User: Target, a tyrosine specific protein phosphatases domain-containing protein from Candidatus Wildermuthbacteria, possibly one domain of it: MIGIGTAKEGRQKAAEGSVFVINVAEVELNPSAHLCCPVNDGDEQKPRFSIAVLDGLATIIQEKVNEGQEVFVHCEGGLWRSPLVVAWYYKRYGNMSLAQAYEKVRKIRPNLKEVLDWMIVRP
Starting binder, a 68-residue minibinder: EVFNAQVRVVDDRVYLYITDDDGDLAYVHLPPEDAKKFLKALKEAGRRVERYAEDDDFEVLKEFDEEQ

This is the structural model for those sequences.
Amino acid sequence: MIGIGTAKEGRQKAAEGSVFVINVAEVELNPSAHLCCPVNDGDEQKPRFSIAVLDGLATIIQEKVNEGQEVFVHCEGGLWRSPLVVAWYYKRYGNMSLAQAYEKVRKIRPNLKEVLDWMIVRP
Amino acid sequence: EVFNAQVRVVDDRVYLYITDDDGDLAYVHLPPEDAKKFLKALKEAGRRVERYAEDDDFEVLKEFDEEQ
């Protein structure tokens, strides 16, 4: 099972200790997360989401899921960065397009904001 | 494509600073077993990583300490 939420929820999950917590926003929002990897700390005019970084995070998520570990992915608001990370995981390992992956994620995070294709870049 | 991975290891956590020719890609901290998998995933995506965790950790950290 993969959850998505706010930094506040992520801090609560980290304190409980039963869920693998991935913080994809600033480390200071949840320094107790098991993995911290800020995505898109860029310029508000030039957001940049690295395919290589998204692939790396997706690989970690898949490994934890294969171990039967519950995973919680959060950013600050839980509406933009963390939905992308989980959607990218479903795209990569669930045999679906990113659009289909976002439809799946929207069931657990209805007000998510999709990252536009031009914002996802090589590497 | 070429990645540089600068590695610091403190206690049971690995800190990765990953860059490419265009600039900073990621700053990641995570458990050691996950760091190996993360770097392997970058390499399998067809990208080279010139430096990575655990095999070069202390010598790489010494090089970065000179940035102070």
Where does this binder sit, and how far can its effects be trusted?

Model: They are predictions. Structures and outcomes alike are computed, not measured, so whether any version really binds is unknown.

In the model, the binder uses two main elements. Its third strand, L25 to L30, lies along the target's L35, C36 and C37, with H29 pairing backbone to backbone with C36. Its first helix, through D34, K37, F38, A41 and L42, faces the target helix carrying A52, G56, L57, T59, I60, E63, K64 and E67. F38 packs on G56, L57 and I60, while D34 forms a salt bridge with K64. At the edge, F3, L25 and R47 meet P123, and the side chain of R13 hydrogen-bonds to the backbone of H34.

User: Take D20N with L25M. D20, on strand 2, only grazes P123, while L25 packs on V53 and P123. Does the pair weaken or strengthen the predicted association with the target?

Model: Weakens it, by a plain margin, so the starting design stays the current lead. The model settles on no placement for either new side chain, so there are no new contacts to read. Methionine is still greasy but more flexible than leucine, which may suit this spot less; the two mutations aren't separated.

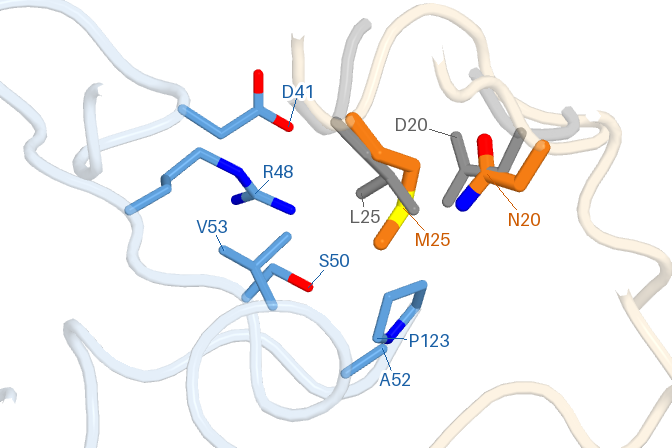
Close-up of D20N and L25M near the target's V53 and P123, with old side chains gray, new ones orange and target residues blue. In every panel, a dashed line is a polar contact in that particular model; the text goes by what most predictions agree on, which may be fewer bonds.

User: Now D20N with L42E. L42 is on the helix, packed against A52. Is predicted binding impaired by this pair?

Model: Yes, severely impaired, and the lead is unchanged. No reliable placement emerges for N20 or E42. A likely factor is the negative charge E42 brings to a greasy contact, though D20N came along with it.

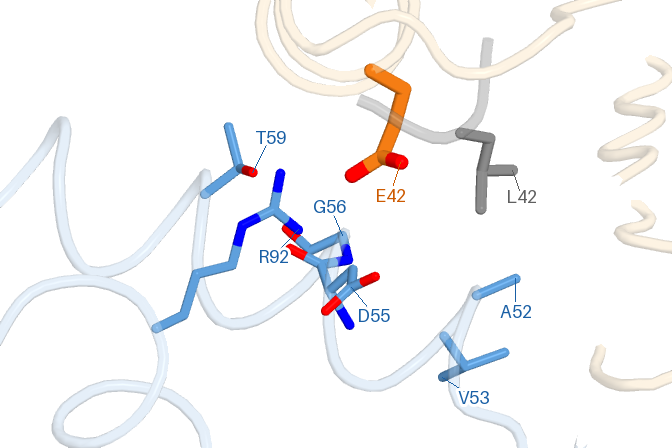
Close-up of L42E with the target's A52, V53, G56 and T59.

User: Next, H29I with E33R. H29 packs on V27 and C36 and pairs with C36 through its backbone. E33, at the start of the helix, has no steady contact. Do these mutations raise, lower or preserve predicted binding?

Model: They raise it plainly, and both carry forward into the new current lead. I29 still packs on V27 and keeps the backbone pairing with C36. R33 gains a salt bridge with E67, despite sitting near the like-charged K64. The whole pose also shifts: R13 now reaches the backbone of P31 rather than H34, Y27 packs on P38, V28 on L35, and R47 leaves A52. The new opposite-charge pair is a plausible help, but the two mutations can't be told apart.

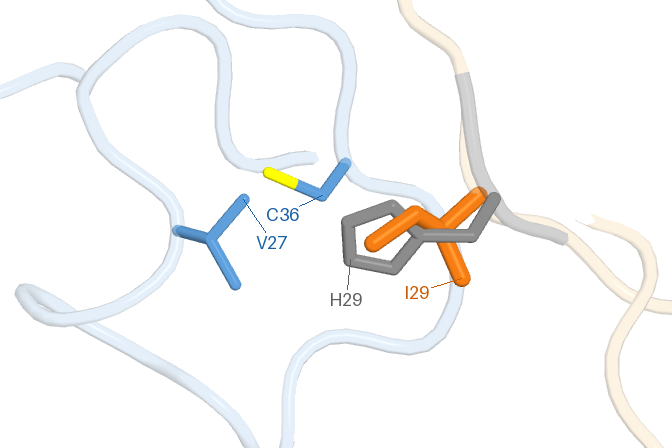
Close-up of H29I beside the target's V27 and C36.

User: What about D34K alone? D34 packs on I60 and holds the salt bridge with K64. Does that do anything to predicted binding at all?

Model: Yes, it weakens it greatly, and the lead stands. The model finds no dependable pose for K34. Since this is a single mutation, the loss belongs to it: the probable reason is that lysine replaces an attraction to K64 with a repulsion.

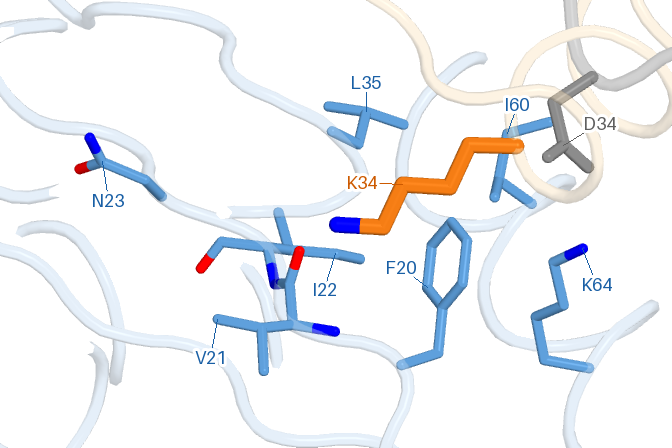
Close-up of D34K, laid onto the earlier design's pose, with the target's F20, I60 and K64.

User: Then L30F with F38M. L30, on strand 3, packs on L35; F38 fills the patch formed by G56, L57 and I60. Gain, loss or neutral for predicted binding?

Model: Loss, and a large one; the lead is kept. Neither new side chain is placed with confidence. The swap puts a bulky ring where leucine was and takes a ring away where one was, so size and shape may be wrong at both places. This trial can't say which matters more.

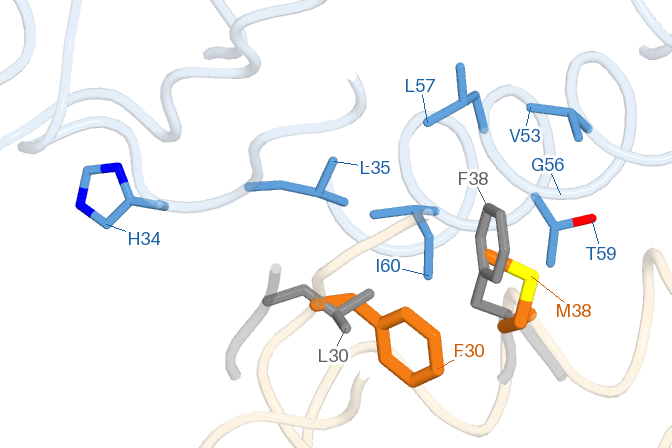
Close-up of L30F and F38M, laid onto the earlier design's pose, with the target's L35, G56, L57 and I60.

User: L25D with F38E? In the current lead L25 packs on S50 and V53, and F38 still covers G56, L57 and I60. Where does this variant stand against the lead in predicted binding?

Model: Far behind it, so neither mutation is kept. The model offers no trustworthy contacts for D25 or E38. Two negative charges replacing two greasy side chains probably cost the packing on V53, L57 and I60, though their shares are unknown.

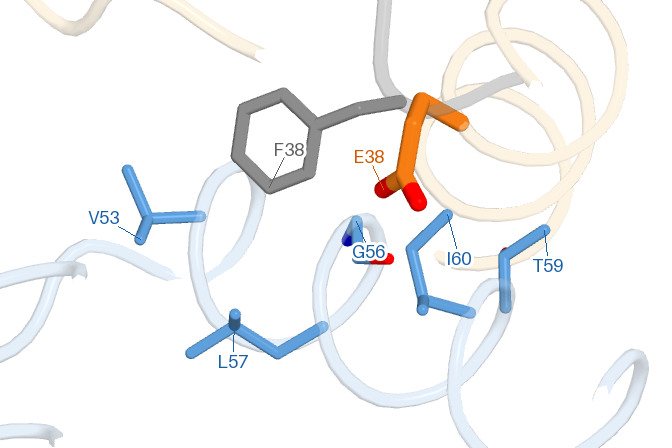
Close-up of F38E, laid onto the earlier design's pose, with the target's G56, L57 and I60.

User: A triple: R13S, L30P and D34W. R13 hydrogen-bonds to the backbone of P31 and A33, L30 packs on L35, and D34 pairs with K64. Is predicted association weakened or strengthened?

Model: Weakened, by a wide margin, and the lead remains. None of the three has a settled placement. Tryptophan has no charge to offer K64, which may be part of the cost, but three mutations at once leave the blame unassigned.

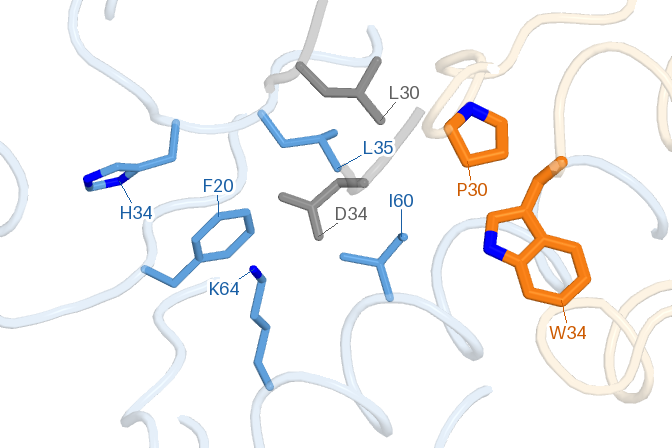
Close-up of L30P and D34W, laid onto the earlier design's pose, with the target's L35, I60 and K64.

User: F3M alone. F3, on strand 1, packs on A52. Is predicted binding impaired?

Model: Not at all; it's plainly enhanced, and M3 joins the current lead. Oddly, M3 makes no steady contact with the target, so the contacts don't explain the gain. What the trial does show is that the ring at position 3 isn't needed.

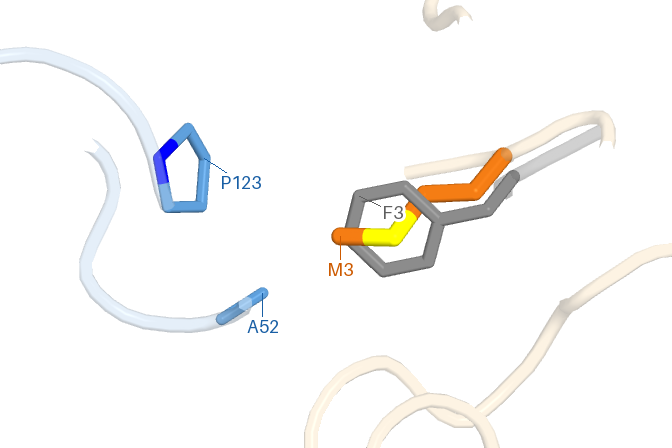
Close-up of F3M near the target's A52 and P123.

User: L30F by itself, then, with L30 still on L35. Does it raise, lower or preserve predicted binding?

Model: It lowers it sharply, and the lead keeps its leucine. F30 gets no confident position. With nothing else changed, the drop can be pinned on this mutation; the larger, rigid ring probably fits poorly beside L35.

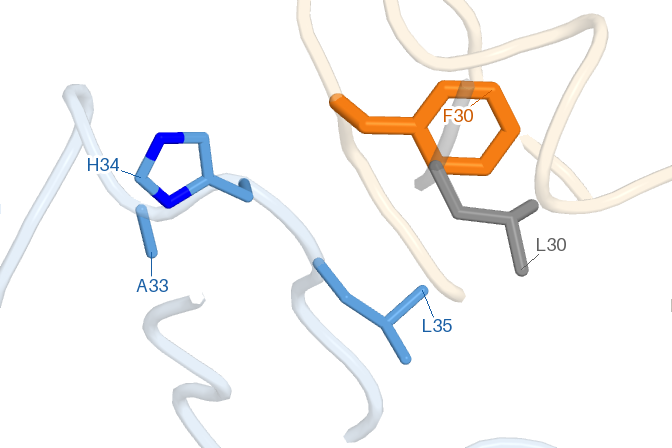
Close-up of L30F beside the target's A33, H34 and L35.

User: D22E, D34E and F38M together. D22, in a loop, brushes R122; D34 holds its salt bridge with K64; F38 packs on G56, L57 and I60. Does this do anything to predicted binding?

Model: Yes, it weakens it plainly, so all three are dropped. E34 keeps the salt bridge and also packs on F20, I60 and K64. M38 holds G56 and I60 but loses L57, while E22 touches nothing steadily. The thinner cover from M38 is one possible reason, not an isolated one.

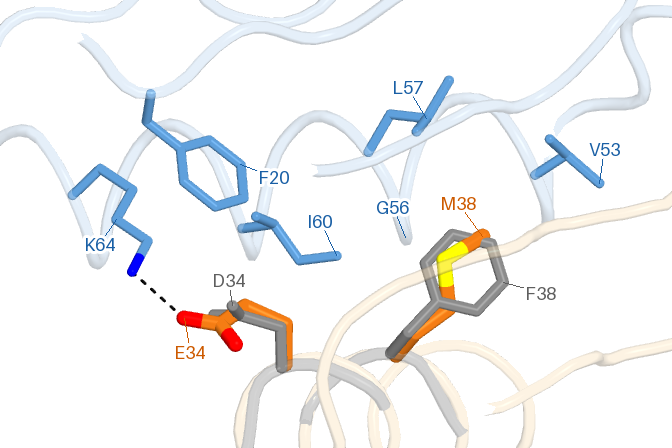
Close-up of D34E and F38M with the target's F20, G56, L57, I60 and K64.

User: D22S, A26Y and F38Y? A26 makes only slight contact with V53, D22 brushes R122, and F38 sits in its usual patch. Gain, loss or neutral?

Model: Loss in the predictions, and a large one; the lead doesn't move. No new contact can be read with confidence. Tyrosine adds a polar group to the ring at 38 and much bulk at 26, and either might hurt, but the trial doesn't separate them.

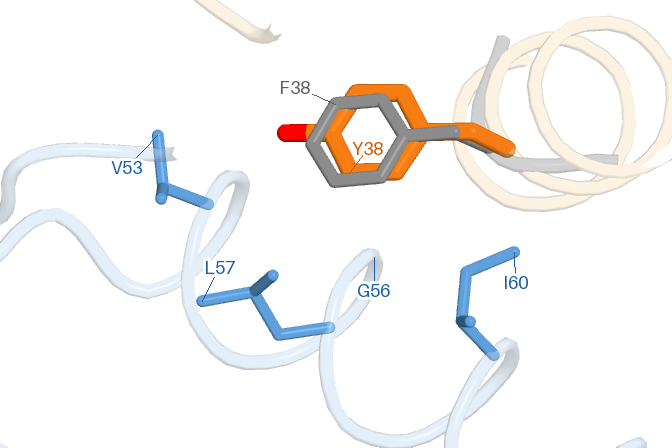
Close-up of F38Y with the target's V53, G56, L57 and I60.

User: Another triple: D20Y, G23Y and A41S. In this lead D20 forms a salt bridge with R122, G23 touches nothing steadily, and A41 packs on T59. Where does the variant stand against the lead?

Model: Ahead of it in predicted binding, by a plain margin, and all three carry forward. Y20 gives up the salt bridge but packs on P123, and M3 now packs there too. S41 lightly touches D55, G56 and T59; Y23 still has no steady contact. More greasy cover over P123 may help, though no single mutation can take the credit.

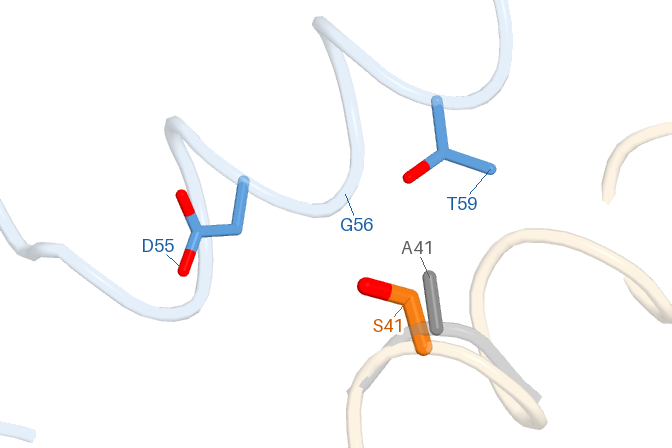
Close-up of A41S with the target's D55, G56 and T59.

User: A26S with S41V. A26 still only skims V53, and S41 lightly touches D55, G56 and T59. Is the predicted association weaker or stronger?

Model: Weaker, plainly, so A26 and S41 stay. Yet S26 gains a side-chain hydrogen bond to the backbone of P38, V41 packs more firmly on D55, G56 and T59, and Y27 packs on P38. Against that, L42 loses A52. The contacts don't clearly account for the drop.

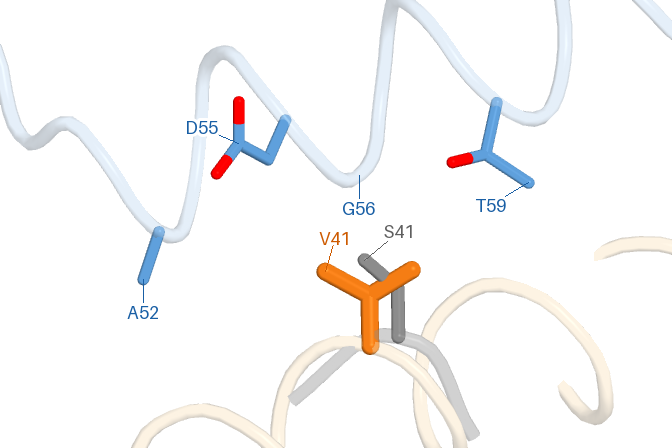
Close-up of S41V with the target's A52, D55, G56 and T59.

User: R13W with L42F. R13's side chain bonds to the backbone of A33, and L42 packs on A52. Is predicted binding impaired?

Model: Yes, badly, and the lead is retained. W13 packs on H34 instead, and F42 still packs on A52. Losing the hydrogen bond from R13 is a reasonable suspect, but L42F could contribute as well.

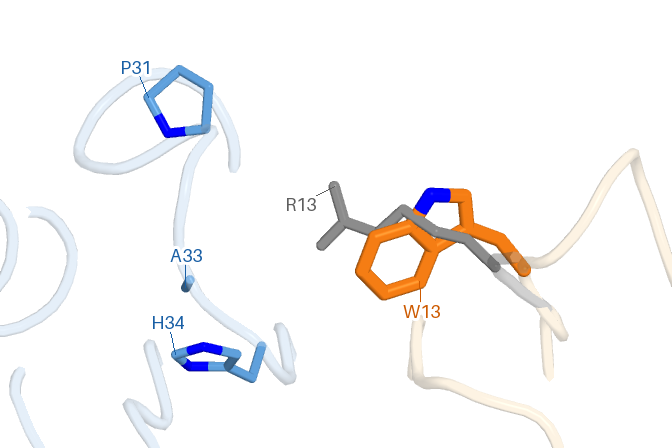
Close-up of R13W with the target's P31, A33 and H34.

User: L30F once more, on the lead that now carries Y20, Y23 and S41. L30 packs on L35 as before. Raised, lowered or preserved?

Model: Lowered in the predictions, again by a lot, so L30 stays. F30 still finds no reliable pose. The new background doesn't rescue it, which fits the idea that the ring is too bulky here.

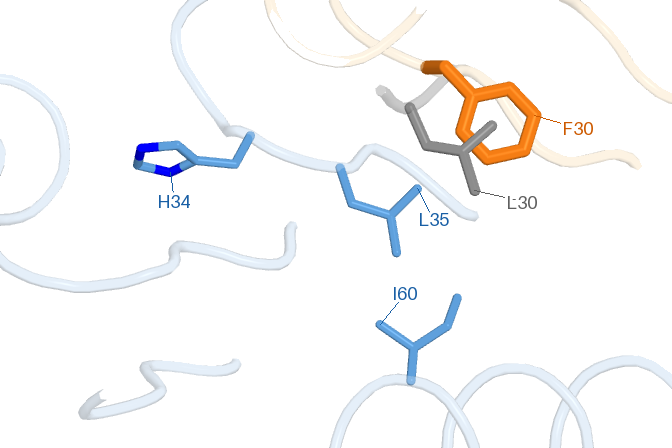
Close-up of L30F with the target's H34, L35 and I60.

User: M3L, L25V and L30R. M3 packs on P123, L25 on S50, V53 and P123, and L30 on L35. Does that change predicted binding at all?

Model: Yes, it weakens it heavily, and none is adopted. The new side chains have no confident placement. Arginine puts a charge where leucine met L35, a likely problem, while valine is smaller than the leucine it replaces at 25. The three effects remain tangled.

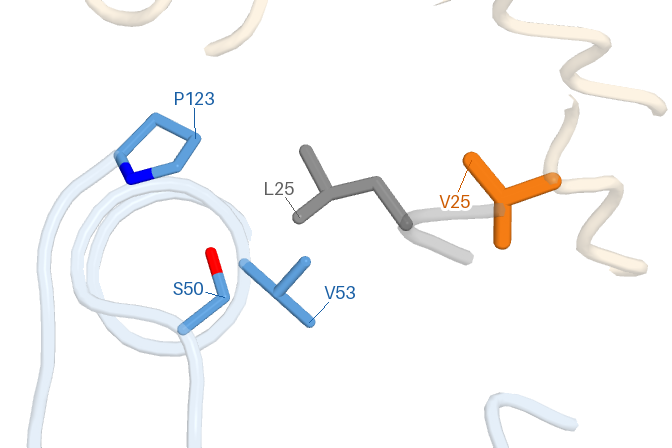
Close-up of L25V, laid onto the earlier design's pose, with the target's S50, V53 and P123.

User: A26N with L30F? A26 barely meets V53; L30 packs on L35. How would you label it?

Model: Loss, predicted to be large, with the lead unchanged. Neither residue is placed dependably. L30F alone already does this much harm, so it probably dominates here, and the effect of A26N can't be judged.

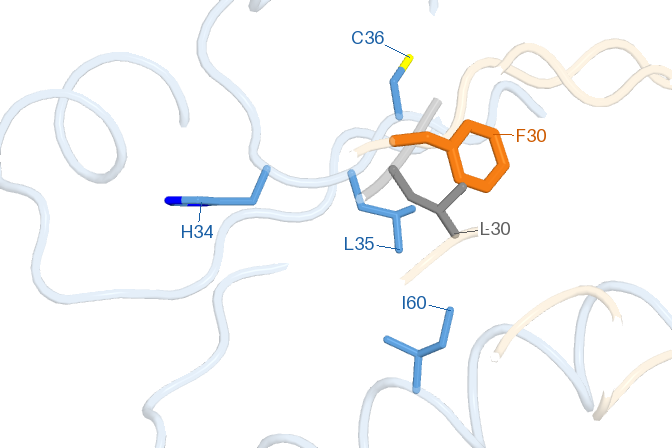
Close-up of L30F with the target's H34, L35, C36 and I60.

User: Y27T alone. Y27 makes light contact with C36, C37 and P38. Where does it stand against the lead?

Model: Level with it in predicted binding, so Y27 is simply kept. T27 makes the same light contacts with C36, C37 and P38, which suggests the tyrosine ring adds little.

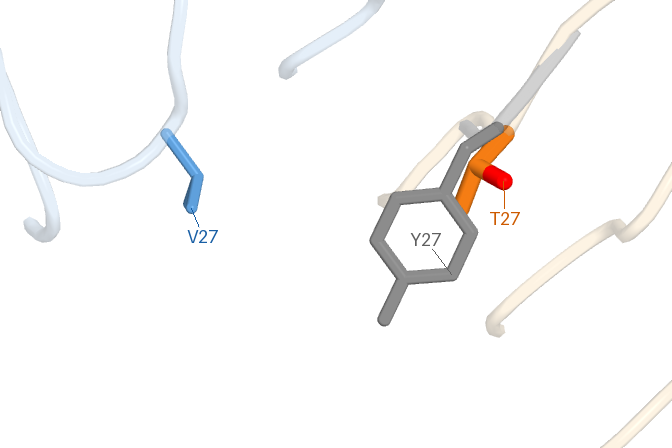
Close-up of Y27T near the target's V27.

User: So which design comes out best overall?

Model: The lead carrying F3M, D20Y, G23Y, H29I, E33R and A41S, predicted to be far better than the start: EVMNAQVRVVDDRVYLYITYDDYDLAYVILPPRDAKKFLKSLKEAGRRVERYAEDDDFEVLKEFDEEQ

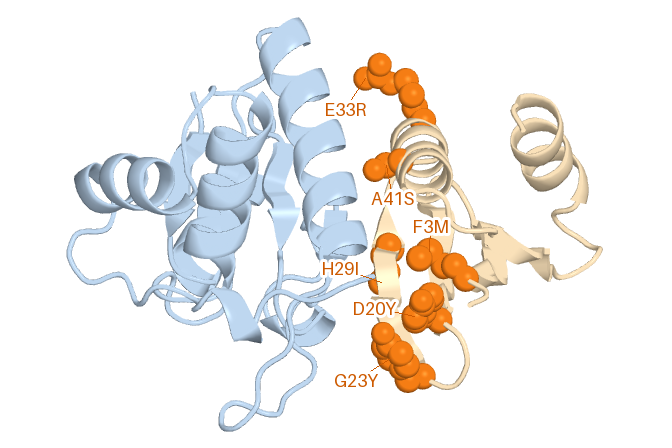
The whole final complex, target pale blue and binder pale orange, with side chains that differ from the start as orange spheres.

User: What does this target want from a binder?

Model: The predictions favor a greasy strand and a helix that combines greasy packing with well-placed charge.

On the strand, keep leucine at 30 against L35. Phenylalanine fails there even alone, and proline and arginine appear only in failing sets. Leucine at 25 suits V53 and P123; methionine, aspartate and valine all came in losing combinations. Isoleucine at 29 keeps the C36 pairing, and position 27 tolerates threonine.

On the helix, keep an acid at 34 for K64. Lysine alone is heavily penalized; glutamate keeps the salt bridge, but was tried only within a losing set. R33 can pair with E67. Phenylalanine at 38 covers G56, L57 and I60, and leucine at 42 meets A52; every replacement tried at either lost, though never alone. Serine at 41 came in with a winning set, and valine there with a losing one.

At the edge, methionine beats phenylalanine at 3, and Y20 offers P123 a greasy surface. R13 looks worth keeping for its bond to the target's backbone, though its replacements were never tested alone.

Above all, avoid positive charge facing K64, bulk beside L35, and, more tentatively, charges in the greasy patches around A52, V53, L57 and I60.